# Fitting an antibody to a BON domain-containing protein

A surface that mixes charged side chains with nonpolar helix faces poses a double problem: a binder must cover the greasy patches while compensating any charge it takes out of water. The site considered here, on a BON domain-containing protein from Streptomyces, was of this kind. Every structure and effect below was predicted, and none was measured.

Target: MPEGMLQGIVSRADLLKVFLRPDEDIEEEVRRTVVAYLFPAFSHAIHVNVHEGVVTLRGHVRDTSLVSVAVRLVRAVEGVVDVEPHLTGESTPPTSPESM

Starting antibody Fv: VH: EVQLVESGAEVKKPGASVKVSCKASGYTGIVDLTHWVRQAPGQRLEWMGWIDPESGNTKYSQKFQDRVTITRDTSASTAYMELSSLRSEDTAIYYCARAQLFLPRGQIYFSPFGMQYWGQGTLVTVSS VL: QSALTQPASVSGSPGQSITISCTGTSSDIGGYNYVSWFQQHPGKAPKLMLYDVSKRPSGVSSRFSGSKSGNTASLTISGLQAEDEADYYCSSLAEGNRVVFGGGTKLTVL

Antibody residues are marked HC (heavy chain) or LC (light chain) and numbered sequentially along each chain. Initially, HC D52 and HC E54 formed salt bridges with target R72, HC K59 paired with target D63, and LC Y34 and LC D52 held target Y37.

## Design 1: HC D52L

HC D52L was predicted to impair binding severely. The CDR-H2 aspartate had paired with target R72, and without it no reliable pose emerged. Leucine is similar in size but cannot offset a positive charge, a likely reason.

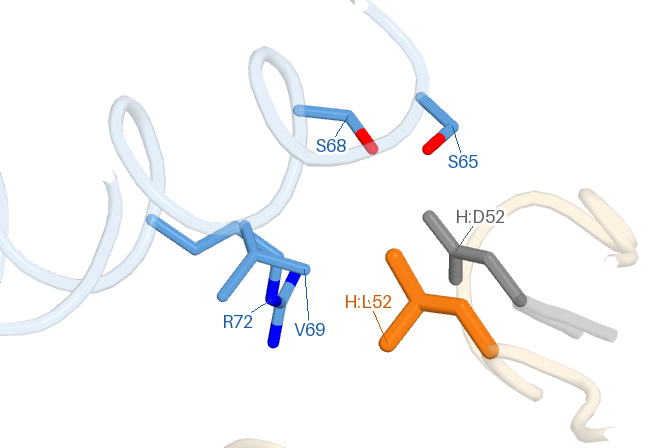
HC D52L, with the old side chain gray, the new one orange, and target S65, S68, V69 and R72 blue. Dashes in these pictures mark polar contacts in a single prediction; the description keeps to bonds found in a majority of the models.

## Design 2: HC E54L and HC K59Y

The calculation strongly disfavored HC E54L with HC K59Y. These CDR-H2 replacements removed the charges that had paired with target R72 and D63, respectively. The pose became uncertain, and neither replacement could be blamed individually.

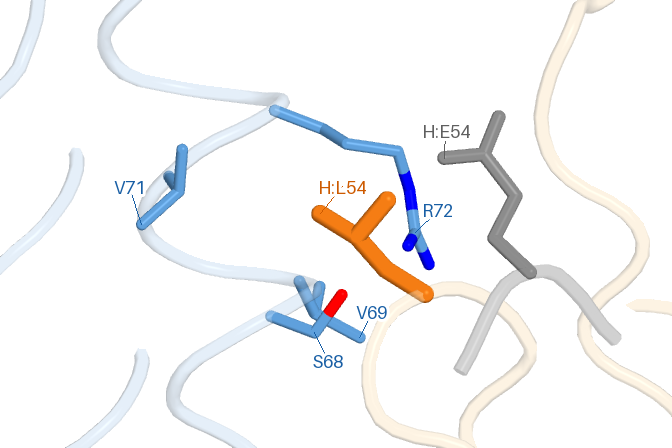
HC E54L, laid onto the earlier pose, near target S68, V69, V71 and R72.

## Design 3: HC Y109S

HC Y109S had a positive predicted effect and gave the new working design. Neither side chain at this CDR-H3 position touched the target steadily. The pose shifted, however, bringing HC I108 against target T33 and Y37 while HC F110 left target L73, so the benefit was probably indirect.

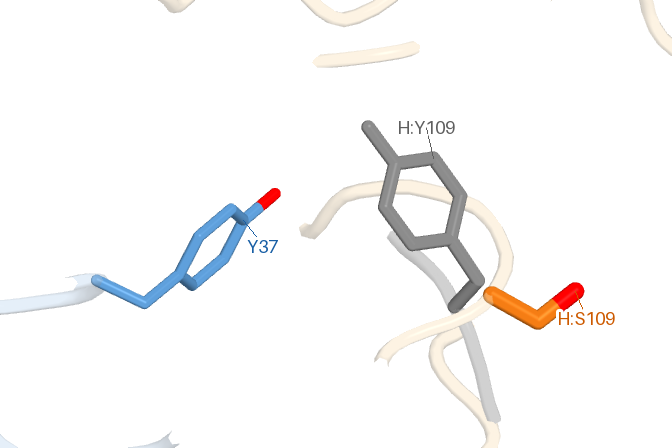
HC Y109S beside target Y37.

## Design 4: HC L33V, HC E54Y and HC K59H

Together, HC L33V, E54Y and K59H were far inferior by the score. HC L33 in CDR-H1 had only grazed target L66 and V69, whereas the other two residues had formed salt bridges with target R72 and D63. Losing those pairs may explain why no dependable pose was found.

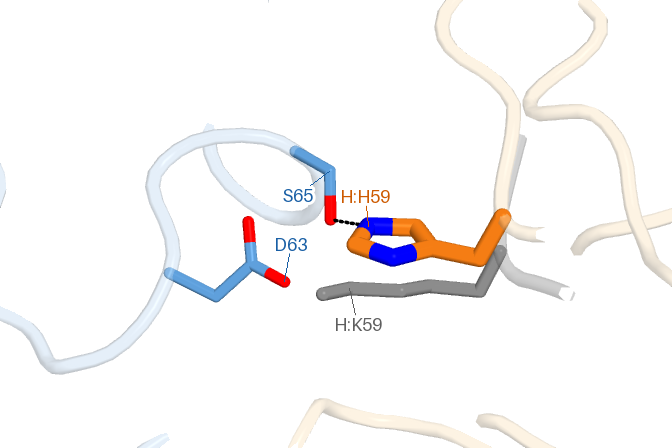
HC K59H near target D63 and S65.

## Design 5: LC G96A

The predicted effect of LC G96A was neutral, and it was not kept. The CDR-L3 glycine had brushed target D63, and alanine's added methyl group found no lasting partner.

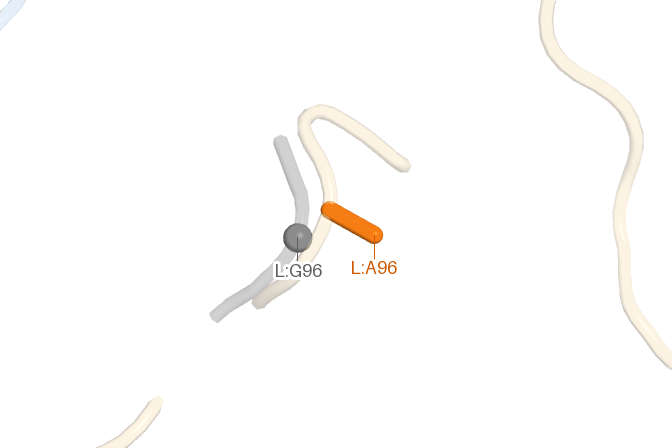
LC G96A, with no target residue close enough to draw.

## Design 6: HC D52E and HC F110L

Combining HC D52E and HC F110L had a large negative predicted effect. The aspartate had bonded to target S68 and R72, while the CDR-H3 phenylalanine had scarcely reached target Y37. The variant could not be placed reliably. Glutamate keeps the charge, but its extra methylene may have mispositioned it.

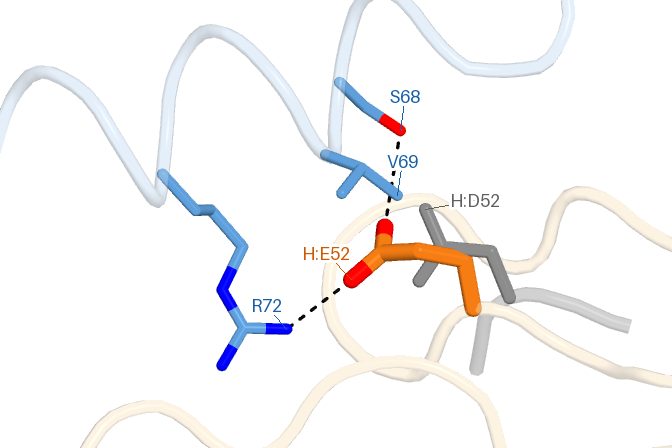
HC D52E near target S68, V69 and R72.

## Design 7: HC L33F and LC Y34R

HC L33F with LC Y34R was disfavored by the calculation. Phenylalanine rested on target V69, which leucine had only skimmed. In CDR-L1, though, arginine lost the tyrosine's packing on target Y37 and its hydrogen bond to that backbone, and HC I108 left target T33. The losses apparently outweighed the gain.

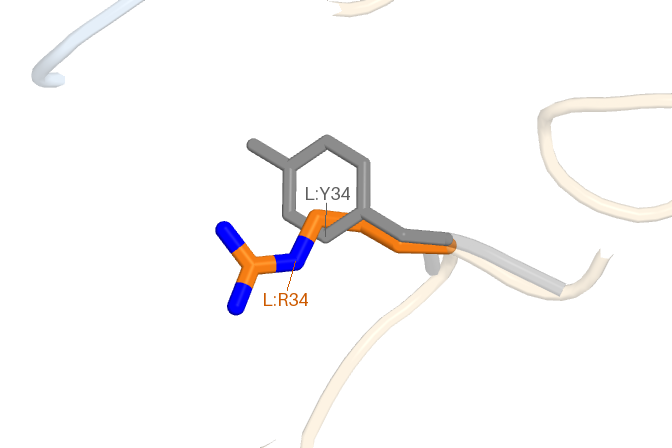
LC Y34R, with the old binder laid onto the new pose and no target residue within drawing range.

## Design 8: HC D52E and HC R105K

Predicted binding was greatly impaired by HC D52E with HC R105K. No trustworthy pose remained. HC R105 in CDR-H3 had lacked a steady contact, so suspicion again fell on lengthening the partner of target S68 and R72, although HC D52E was not tested alone.

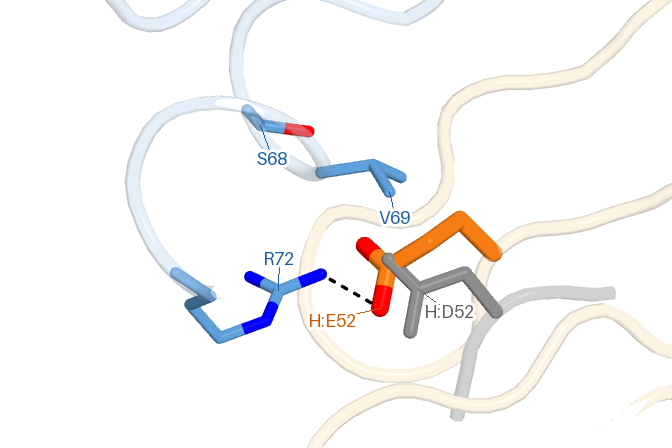
HC D52E with target S68, V69 and R72.

## Design 9: HC S55A

HC S55A was superior by the score and joined the working design. The CDR-H2 serine had lightly touched target S68, and alanine also brushed target R72. HC D52 lost its hydrogen bond to target S68. These contacts did not readily explain the gain.

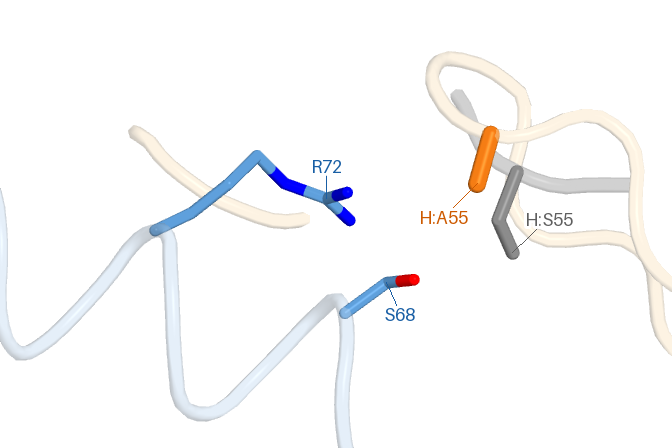
HC S55A beside target S68 and R72.

## Design 10: HC D52N and HC P112V

The predicted effect of HC D52N with HC P112V was negative. Asparagine hydrogen-bonded to target S68 but gave up the salt bridge to target R72. In CDR-H3, valine turned proline's glancing contact with target Y37 into packing and a backbone hydrogen bond, and LC Y34 reached target P40. The lost charge seemingly mattered more than these additions.

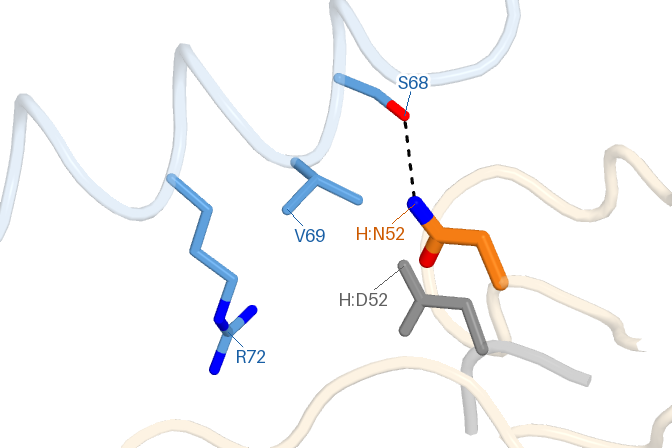
HC D52N near target S68, V69 and R72.

## Design 11: HC L101I

HC L101I left the score essentially unchanged and was not adopted. Both isomers lay against target L73, suggesting that this CDR-H3 position tolerated either branching pattern.

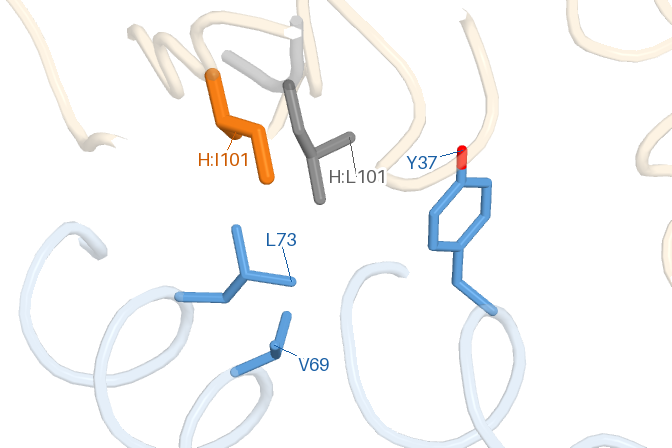
HC L101I among target Y37, V69 and L73.

## Design 12: HC L101S

HC L101S was predicted to impair binding. Small, polar serine lost the contact with target L73. Taken with the isoleucine result, this suggested a need for nonpolar bulk.

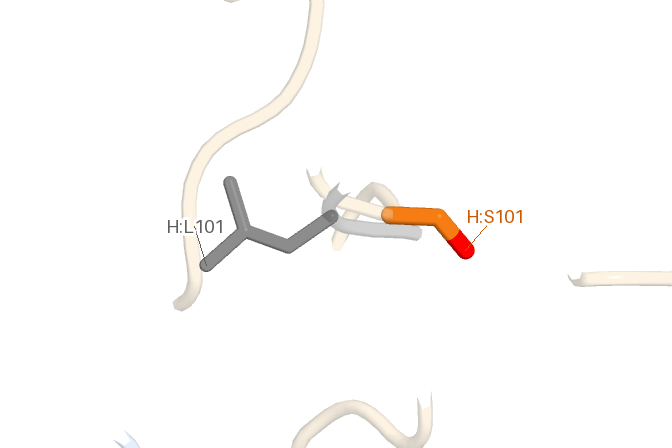
HC L101S, with the old binder laid onto the new pose and no target residue near enough to show.

## Design 13: LC L93G and LC G96Y

The calculation favored LC L93G with LC G96Y, and both CDR-L3 replacements entered the working design. Tyrosine lay against target R62 and D63, where glycine had hardly touched the latter, while LC position 93 had no steady contact before or after. The pose shifted: HC D52 regained target S68, LC Y34 bonded to the backbone of target L38, and HC F113 left target L66. Either replacement could have been responsible.

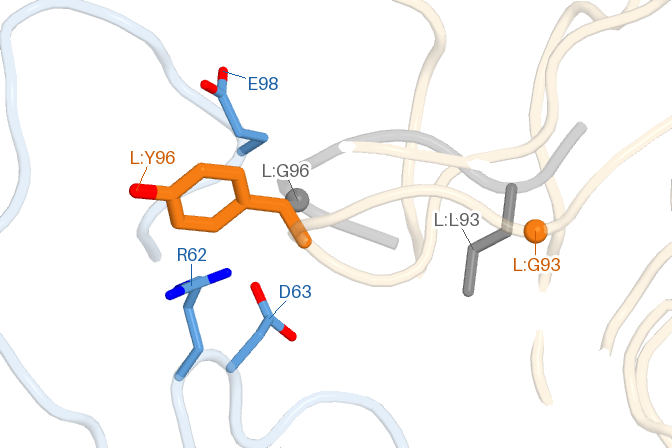
LC G96Y and LC L93G with target R62, D63 and E98.

## Design 14: LC E95S and LC Y96G

LC E95S with LC Y96G proved inferior by the score. Serine lost the CDR-L3 glutamate's salt bridge to target R62, and glycine lost the ring's packing on target R62 and D63. Removing both partners of that arginine plausibly caused the decline.

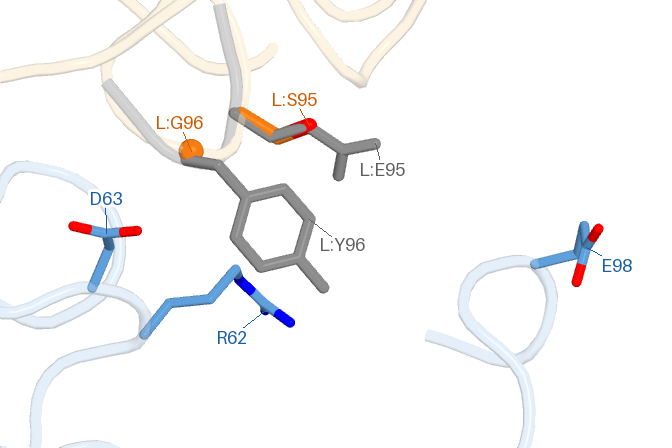
LC Y96G and LC E95S with target R62, D63 and E98.

## Design 15: HC P104S, HC S109Y and LC Y96G

HC P104S, HC S109Y and LC Y96G were jointly predicted to improve binding, and all passed into the working design. The first gave up CDR-H3 packing on target A76 and V77, the second made no steady contact, and the third only grazed target D63 and S65. LC Y34 lost its bond to target L38, while LC E95 gained packing on target R62.

The contacts explained the improvement poorly. Still, the tolerance of LC Y96G here hinted that LC E95S had been the costly part of design 14.

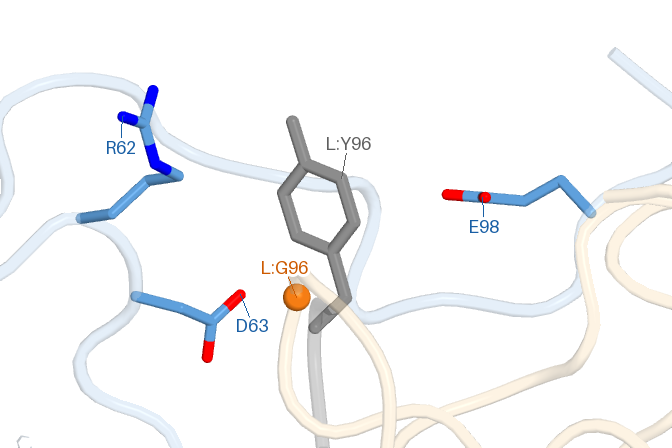
LC Y96G near target R62, D63 and E98.

## Design 16: HC K59Y

On its own, HC K59Y was strongly disfavored by the calculation. Tyrosine leaned on target S65, but the salt bridge to target D63 vanished. Packing apparently could not substitute for that charge pair, a reading that also fitted designs 2 and 4.

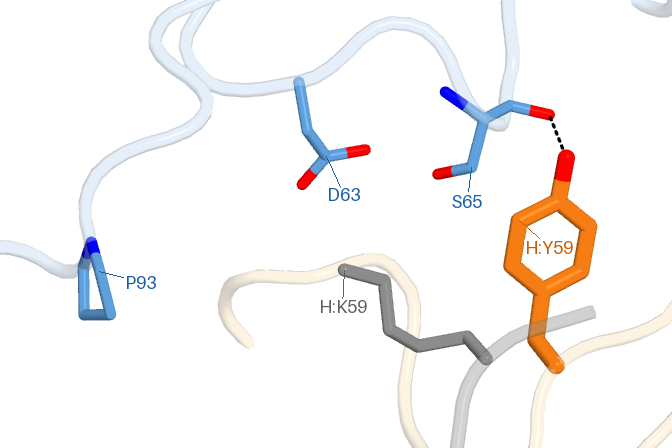
HC K59Y near target D63, S65 and P93.

## Design 17: HC L103W

For HC L103W, the predicted effect was negative. The CDR-H3 leucine had covered target A76 and V77, whereas tryptophan, perhaps too bulky, made no lasting contact. HC I30 also left target L73, although HC P112 gained target L38.

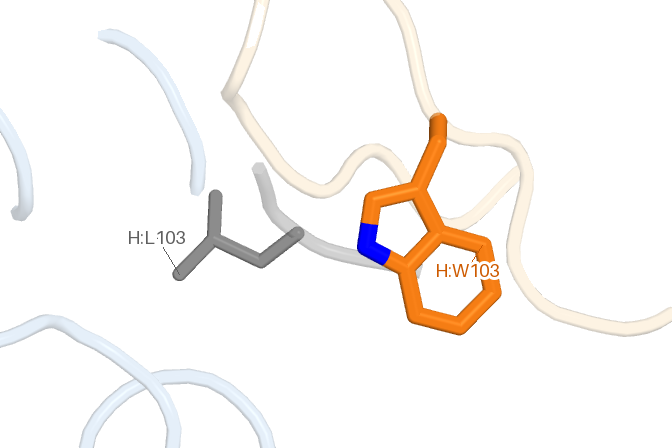
HC L103W, with the old binder laid onto the new pose and no target residue close enough to appear.

## Design 18: LC G96N

LC G96N was neither favored nor disfavored by the calculation and was set aside. Like glycine, asparagine only brushed target D63. LC Y34 recovered its bond to the backbone of target L38, without evident benefit.

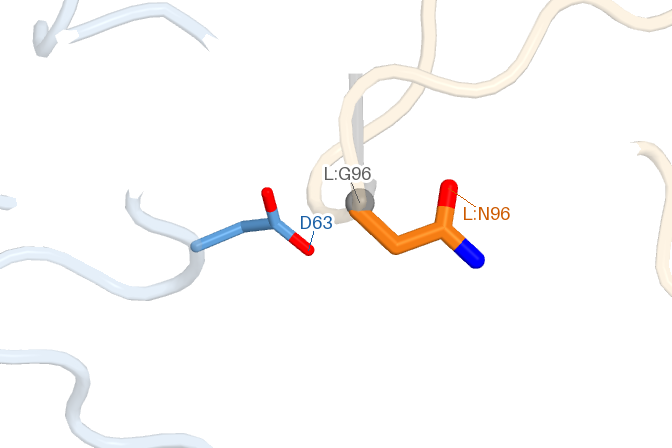
LC G96N beside target D63.

## What the target asked of a binder

Design 15 was the best overall, far superior to the start by the score and with a confidently predicted interface. After two reversions, it differed from the start only by HC S55A, HC P104S and LC L93G.

Final design: VH: EVQLVESGAEVKKPGASVKVSCKASGYTGIVDLTHWVRQAPGQRLEWMGWIDPEAGNTKYSQKFQDRVTITRDTSASTAYMELSSLRSEDTAIYYCARAQLFLSRGQIYFSPFGMQYWGQGTLVTVSS VL: QSALTQPASVSGSPGQSITISCTGTSSDIGGYNYVSWFQQHPGKAPKLMLYDVSKRPSGVSSRFSGSKSGNTASLTISGLQAEDEADYYCSSGAEGNRVVFGGGTKLTVL

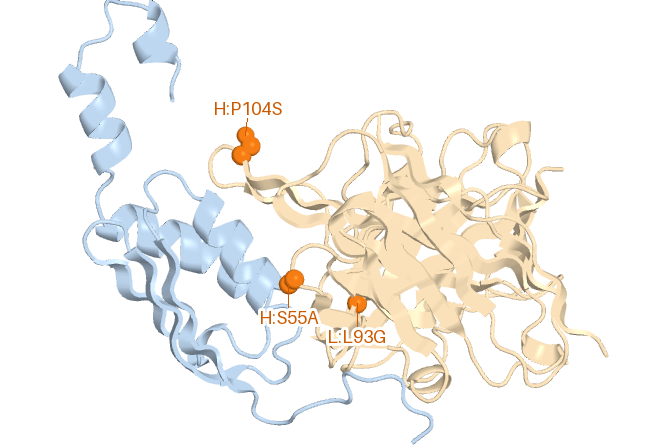
The final complex, with the target pale blue, the antibody pale orange and side chains that differ from the start as orange spheres.

None of the retained replacements made a substantial contact, so they probably acted through loop shape or placement. At the interface itself, the predictions favored matched charges: a short acid at HC 52 for target R72, lysine at HC 59 for target D63 and, less certainly, glutamate at LC 95 for target R62.

They also favored medium aliphatic side chains at HC 101 and HC 103 against target L73, A76 and V77, and probably tyrosine at LC 34 against target Y37. HC I30, V31 and W50 and LC D52 and N97 supplied further contacts but were never varied. Designs that traded charge pairs for packing, made HC 101 small and polar, or put tryptophan at HC 103 were disfavored.